Exposed aromatic rings and nearby polar groups make competing demands on a binder: the rings favor a close nonpolar cover, while polar groups need new partners if they lose their water. This site on a peptidyl-prolyl cis-trans isomerase posed that problem to a nanobody, with phenylalanines lying near an arginine, a tyrosine and several loops. Every structure and binding verdict here came from computation, not experiment.

The target sequence was: MENLTSPPPNVIDLSKKYSVTVHTSRGDFVIALVDPSVAPQTVNNFVYLAQNHFYDGLTFHRVVAGFVVQGGDPAGNGTGGPAYKLPDESNPSKWPRGTAGMASSAAGVSGSQFFITLGDAPFLATNGVYNHFGQVTSGMDVIDKIQAGDTMRSLDVSAS

The starting nanobody was: QVQLVESGGGLVQAGGSLRLSCAASGFTFSNLVNAWYRQAPGKEREWVAAILPSPDDIKYADSVKGRFTISRDNAKNTVYLQMNSLKPEDTAVYYCYVIYEKPYWGQGTQVTVSA

Numbering runs sequentially along each chain and follows no antibody scheme. Initially, the binder's Val33 in CDR1, framework Trp47, and Ala50 and Leu52 in CDR2 surrounded the target's helical Phe123. Binder Val33, Leu52 and Pro53 also met target Phe67, on a strand, and the Pro53 backbone hydrogen-bonded to target Arg62. Each step was compared with the baseline, the best design up to that point.

The first step was Leu52Met/Tyr97Val. Leu52 lay against target Phe67 and Phe123, while Tyr97 in CDR3 grazed target Asp120. For this variant, predicted binding deteriorated sharply, and the starting design stayed. No reliable binding arrangement emerged. A more flexible chain over the rings or the loss of tyrosine's bulk could have been responsible.

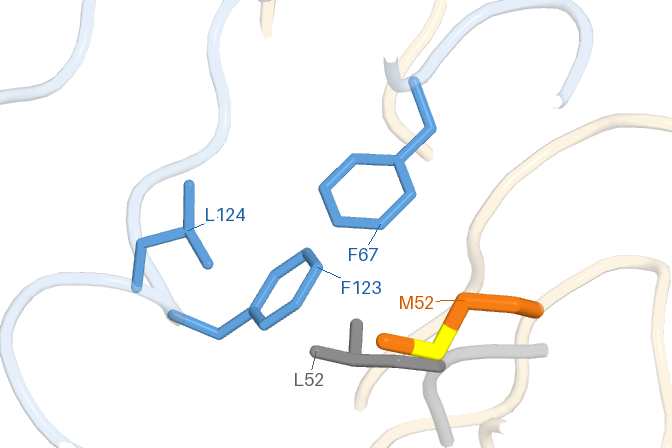
Leu52Met is shown near target Phe67, Phe123 and Leu124, with the old side chain gray, the new one orange and target residues blue. These views use one predicted model apiece and draw its polar contacts as dashes; some don't hold up in repeat predictions, and the text doesn't count them.

Next came Ser54Asn/Asp57Pro in CDR2, where the serine brushed target Arg62 and the aspartate brushed target Tyr130. With these changes, binding was likely to be better, and the variant became the baseline. Asn54 hydrogen-bonded to both of those target residues, Pro57 made no lasting contact, and binder Leu52 lost touch with target Phe67. The amide plausibly reached partners that serine could not, though proline may also have helped by stiffening the loop.

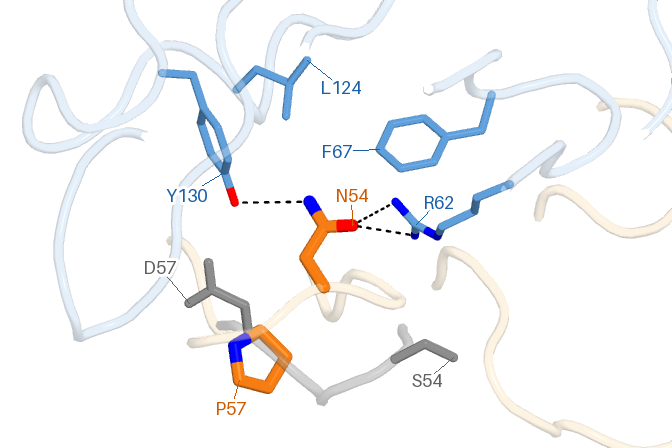
Ser54Asn/Asp57Pro is shown near target Arg62, Phe67, Leu124 and Tyr130, with the old binder laid onto the new pose.

Ile99Leu altered a CDR3 residue that rested on the target's loop residue Gly66. Binding was predicted to go down, so isoleucine stayed. Leu99 kept that contact and added target Phe67, while binder Pro55 met target Arg62. These gains did not explain the decline; perhaps isoleucine's branching close to the backbone supported the local shape better.

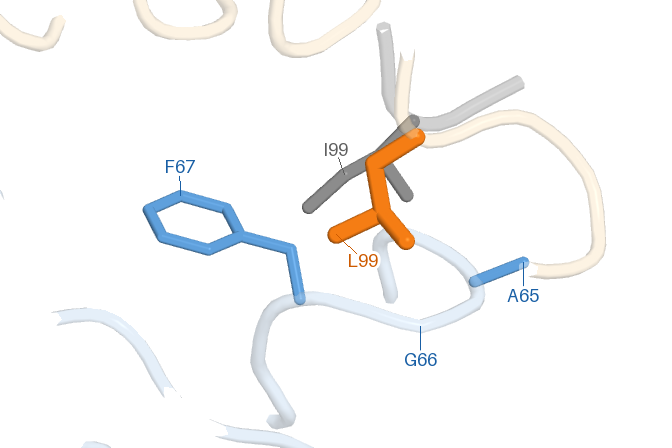
Ile99Leu is shown beside target Ala65, Gly66 and Phe67.

Asp56Asn/Glu101Asp changed two peripheral acids: Asp56 in CDR2 skimmed target Asn127, and Glu101 in CDR3 skimmed target Ala65 and Gly66. In terms of modelled binding, this was a large step backward. Asn56 had no persistent partner, and Asp101 only grazed target Val64 and Ala65. The binder shifted, gaining contacts through Lys59, Tyr97 and Pro103, but Pro53 lost its hold on target Arg62 and Phe67, and Ile99 left target Gly66. Those losses probably outweighed the gains.

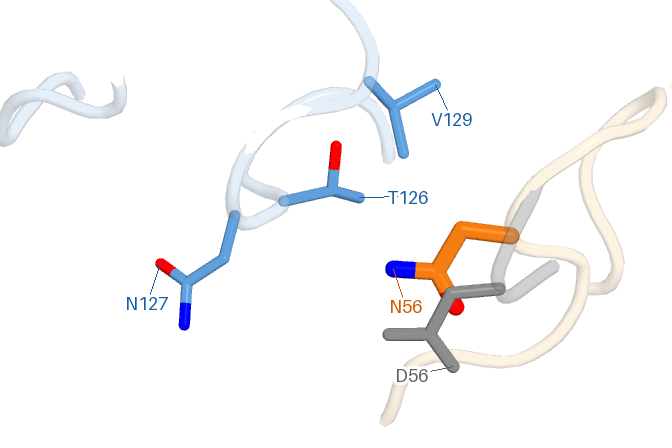
Asp56Asn is shown near target Thr126, Asn127 and Val129, with the old binder laid onto the new pose.

Asn54Ser removed the amide that bonded to target Arg62 and Tyr130, leaving binder Pro57 in place. This binder was expected to bind more weakly than the baseline and was dropped. Serine hardly reached either partner. Binder Leu52 regained target Phe67, and Ile58 and Lys59 engaged target Asn127, apparently without making up the difference. This single reversion showed that asparagine itself contributed, probably through its longer reach.

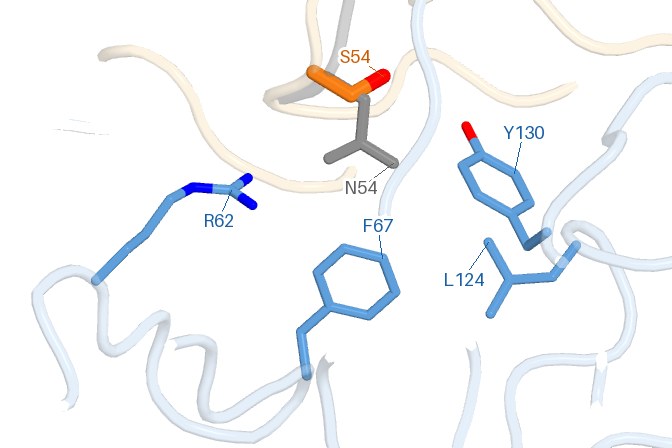
Asn54Ser is shown among target Arg62, Phe67, Leu124 and Tyr130.

Leu52Thr/Tyr97Ala shrank two residues at target Phe123, which the leucine covered and the tyrosine now touched lightly. For this variant, computed binding deteriorated greatly. Thr52 met target Phe67 and Phe123, Ala97 had no regular contact, and binder Lys59 and Tyr60 gained hydrogen bonds to the target loop carrying Thr126, Asn127 and Tyr130. The added bonds seemingly could not replace the lost nonpolar bulk, though which position mattered more remained open.

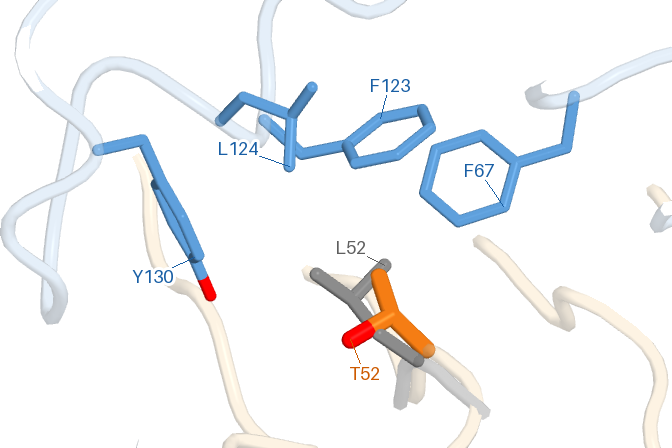
Leu52Thr is shown beside target Phe67, Phe123, Leu124 and Tyr130.

Asn54Leu/Pro55Met replaced the amide bonded to target Arg62 and Tyr130, along with a neighboring proline that had no consistent target contact. Binding was likely to be poorer, and the baseline stood. Leu54 leaned against target Phe67 and Tyr130, and Met55 reached target Ser105. Leucine's branched shape may have repaid the lost hydrogen bonds inadequately, or removing proline may have loosened CDR2.

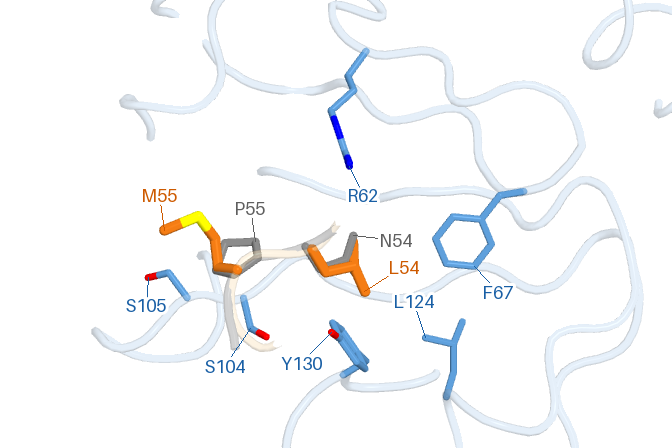
Asn54Leu/Pro55Met is shown with target Arg62, Phe67, Ser104, Ser105, Leu124 and Tyr130.

Pro55Ser/Ile99Arg changed that same uncontacted proline and the isoleucine on target Gly66. Binding was predicted to go down steeply, and the complex could not be modelled with confidence. A long, charged side chain may have suited the glycine contact badly, but greater flexibility in CDR2 was also a candidate.

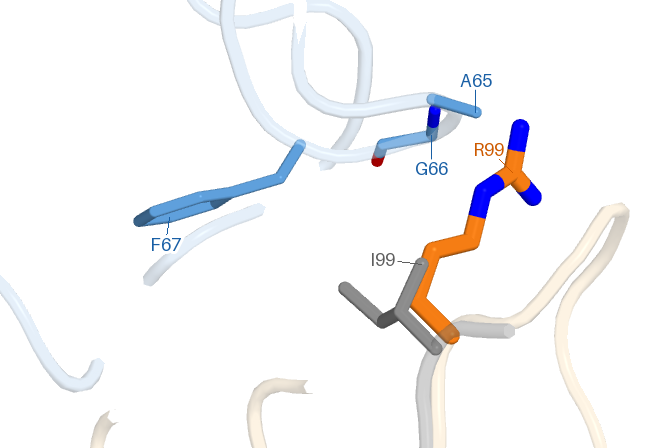
Ile99Arg is shown near target Ala65, Gly66 and Phe67, with the variant laid onto the earlier design's pose.

Glu101Lys reversed a charge in light contact with target Ala65 and Gly66. In terms of predicted binding, it was an improvement, and it joined Asn54 and Pro57 in the baseline. Lysine touched the same residues just as lightly, so contacts offered no explanation. Removing a negative charge may have helped at a distance, or altered how CDR3 sat.

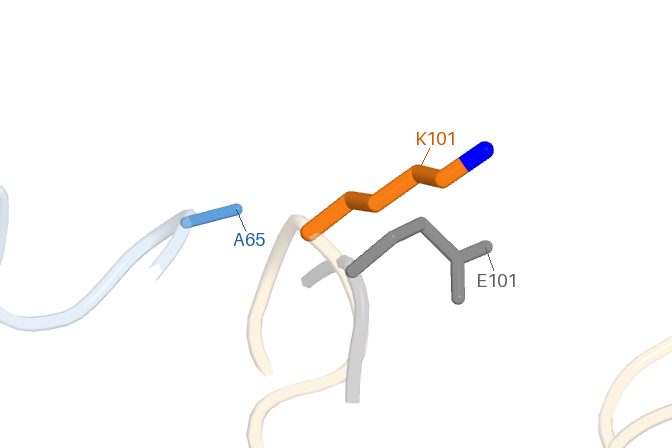
Glu101Lys is shown next to target Ala65.

Pro55Leu/Ile99Trp enlarged the proline, which now brushed target Arg62, and the isoleucine lying on target Gly66. This binder was expected to bind far more weakly than the baseline, and its placement was uncertain. Glycine lets a partner approach the backbone closely, and an indole may have been too bulky there. Again, the loss of proline clouded the attribution.

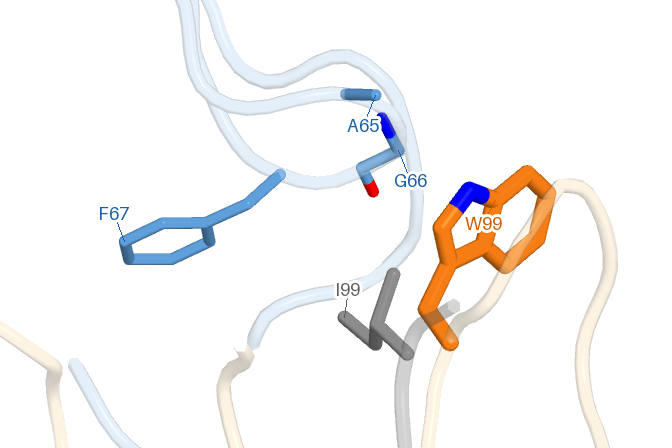
Pro55Leu/Ile99Trp is represented by Ile99Trp near target Ala65, Gly66 and Phe67, with the variant laid onto the earlier design's pose.

Ala50Tyr/Leu52Ile changed two CDR2 residues seated on target Phe123. For this variant, modelled binding deteriorated severely. Tyr50 met target Pro122 and Phe123 and hydrogen-bonded to the backbone of target Asp120, while Ile52 touched both phenylalanines. However, the binder moved, breaking the bonds from Pro53 to target Arg62 and from Asp56 to target Arg62 and Tyr130. A large ring in alanine's place plausibly displaced CDR2, although isoleucine may have contributed.

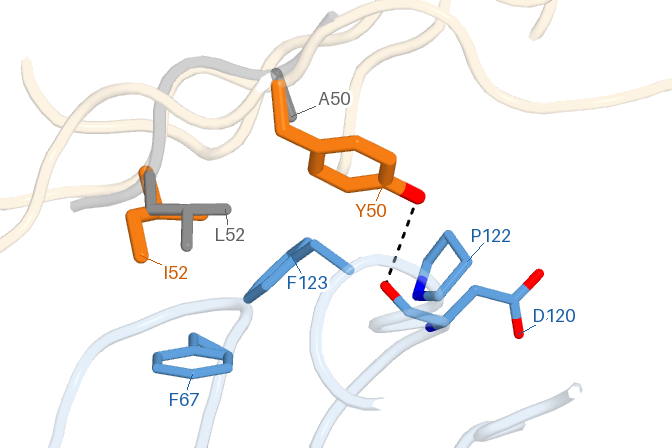
Ala50Tyr/Leu52Ile is shown with target Phe67, Asp120, Pro122 and Phe123, with the old binder laid onto the new pose.

Lys59Tyr replaced a CDR2 lysine that made only glancing contact with target Phe123, Thr126 and Tyr130. Binding was likely to be much poorer, and no dependable complex was obtained. Since this change came alone, the position clearly mattered to the prediction despite its light contacts. A rigid ring perhaps could not fit where a flexible, charged chain had.

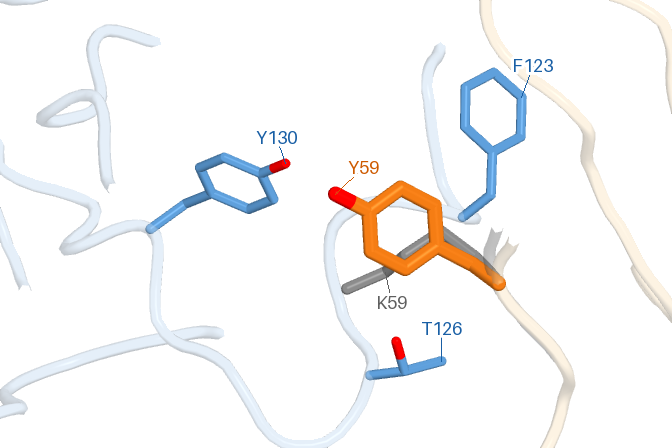
Lys59Tyr is shown near target Phe123, Thr126 and Tyr130, with the variant laid onto the earlier design's pose.

Ile99Val/Lys101Arg made two conservative CDR3 changes, at the isoleucine on target Gly66 and the lysine skimming target Ala65 and Gly66. Binding was predicted to fall a long way, with no trustworthy placement of the binder. Valine, one carbon smaller, may have left a gap, but arginine's broader head could not be excluded as the cause.

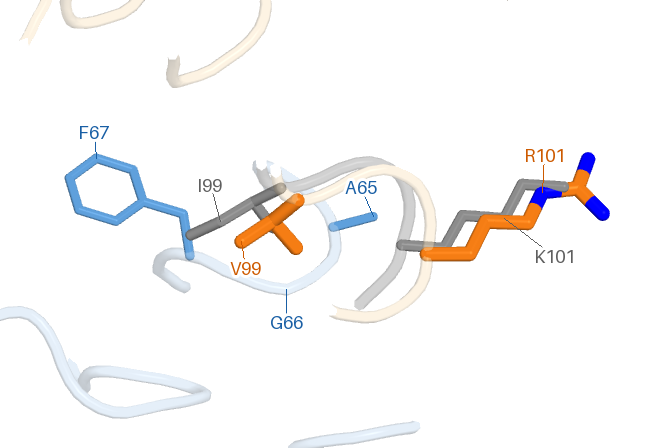
Ile99Val/Lys101Arg is shown near target Ala65, Gly66 and Phe67, with the variant laid onto the earlier design's pose.

Asp56Leu/Lys101Glu replaced an aspartate that, in this baseline, formed a salt bridge with target Arg62 and a hydrogen bond with target Tyr130. It also restored the acid at the edge of target Ala65 and Gly66. In computed binding, this was a major step backward, and the binder's position was unresolved. Leucine could make neither polar bond, and glutamate had already fared worse than lysine, so both changes may have hurt.

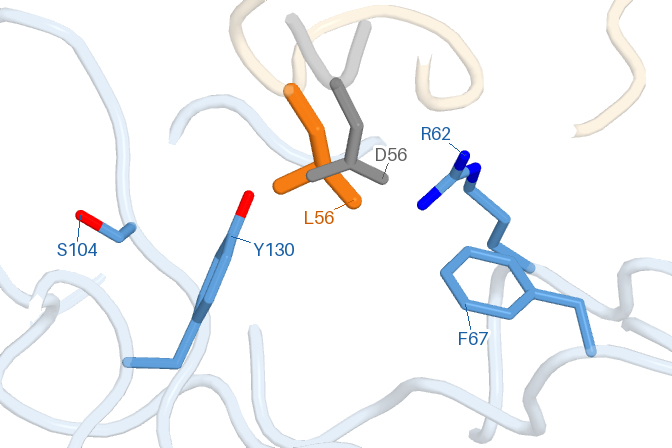
Asp56Leu is shown with target Arg62, Phe67, Ser104 and Tyr130.

Pro55Glu/Lys101Trp changed two lightly engaged residues, the proline near target Arg62 and the lysine near target Ala65 and Gly66. This binder was expected to bind much more weakly, and no convincing complex formed in the model. Any attraction between glutamate and arginine was perhaps outweighed by a looser CDR2 or by tryptophan crowding the target loop.

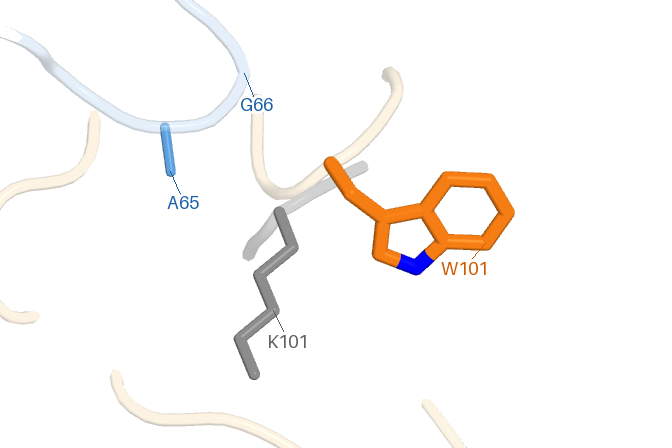
Lys101Trp is shown beside target Ala65 and Gly66.

Asn54Gln/Ile99Val lengthened the asparagine, now making a backbone hydrogen bond with target Arg62, and shortened the isoleucine on target Gly66. For this variant, predicted binding deteriorated drastically, leaving no credible arrangement to inspect. Both valine variants had now fared badly, which cast suspicion on valine without clearing glutamine.

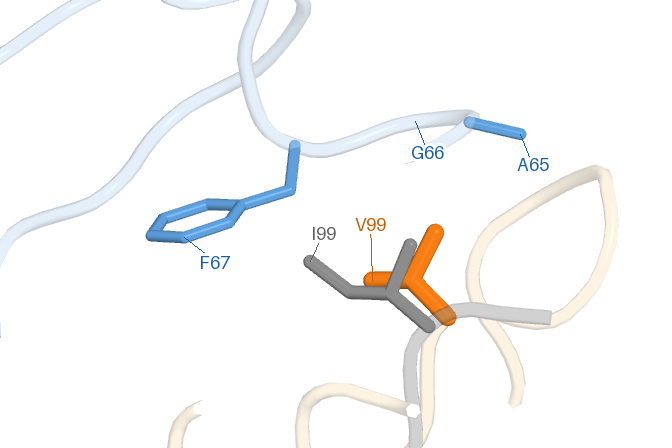
Ile99Val is shown near target Ala65, Gly66 and Phe67, with the variant laid onto the earlier design's pose.

Asn54Met/Lys101Gly replaced the asparagine at target Arg62 and removed the side chain brushing target Ala65 and Gly66. Binding was likely to be better, and both changes were kept. Met54 nestled among target Phe67, Phe115, Leu124 and Tyr130, binder Pro55 met target Ser105, and Gly101 remained peripheral. Binder Asp56 lost its salt bridge and hydrogen bond, so those were evidently dispensable here. Unbranched methionine plausibly reached nonpolar surface that leucine had missed, but its effect was never separated from glycine's.

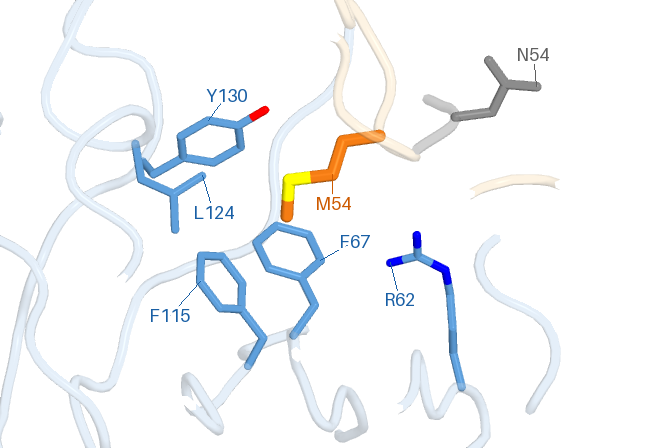
Asn54Met is shown among target Arg62, Phe67, Phe115, Leu124 and Tyr130, with the old binder laid onto the new pose.

That variant was the best overall. It carried Ser54Met/Asp57Pro/Glu101Gly relative to the start, had a confidently modelled interface, and was predicted to bind far better.

Its sequence was: QVQLVESGGGLVQAGGSLRLSCAASGFTFSNLVNAWYRQAPGKEREWVAAILPMPDPIKYADSVKGRFTISRDNAKNTVYLQMNSLKPEDTAVYYCYVIYGKPYWGQGTQVTVSA

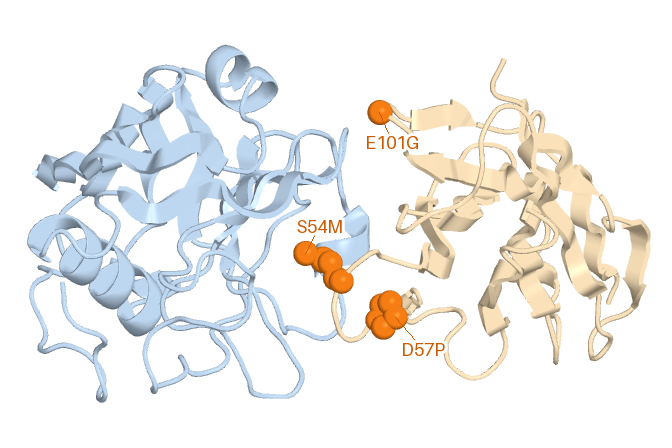
The whole final complex is shown with the target pale blue, the binder pale orange, and side chains that differ from the start as orange spheres.

The predictions favored a closely fitted nonpolar cover for target Phe67 and Phe123, supplied by binder Val33, Trp47, a small Ala50, Leu52 and Pro53. Backbone hydrogen bonds from binder Pro53 to target Arg62 and from Tyr60 to target Thr126 accompanied that cover. Binder position 54 favored reach: asparagine beat serine, and the best design extended methionine toward target Phe115 and Leu124. Position 99 favored isoleucine against target Gly66, and position 59 favored lysine over tyrosine. At position 101, lysine beat glutamate and glycine appeared in the best design, suggesting that an acid there was best avoided.

The predictions also discouraged large rings at binder positions 50, 99 and 101, and replacing Leu52, Pro55 or Tyr97, although all of that evidence came from paired changes. Added contacts alone were a poor guide, especially when the binder shifted and Pro53 lost its bond to target Arg62.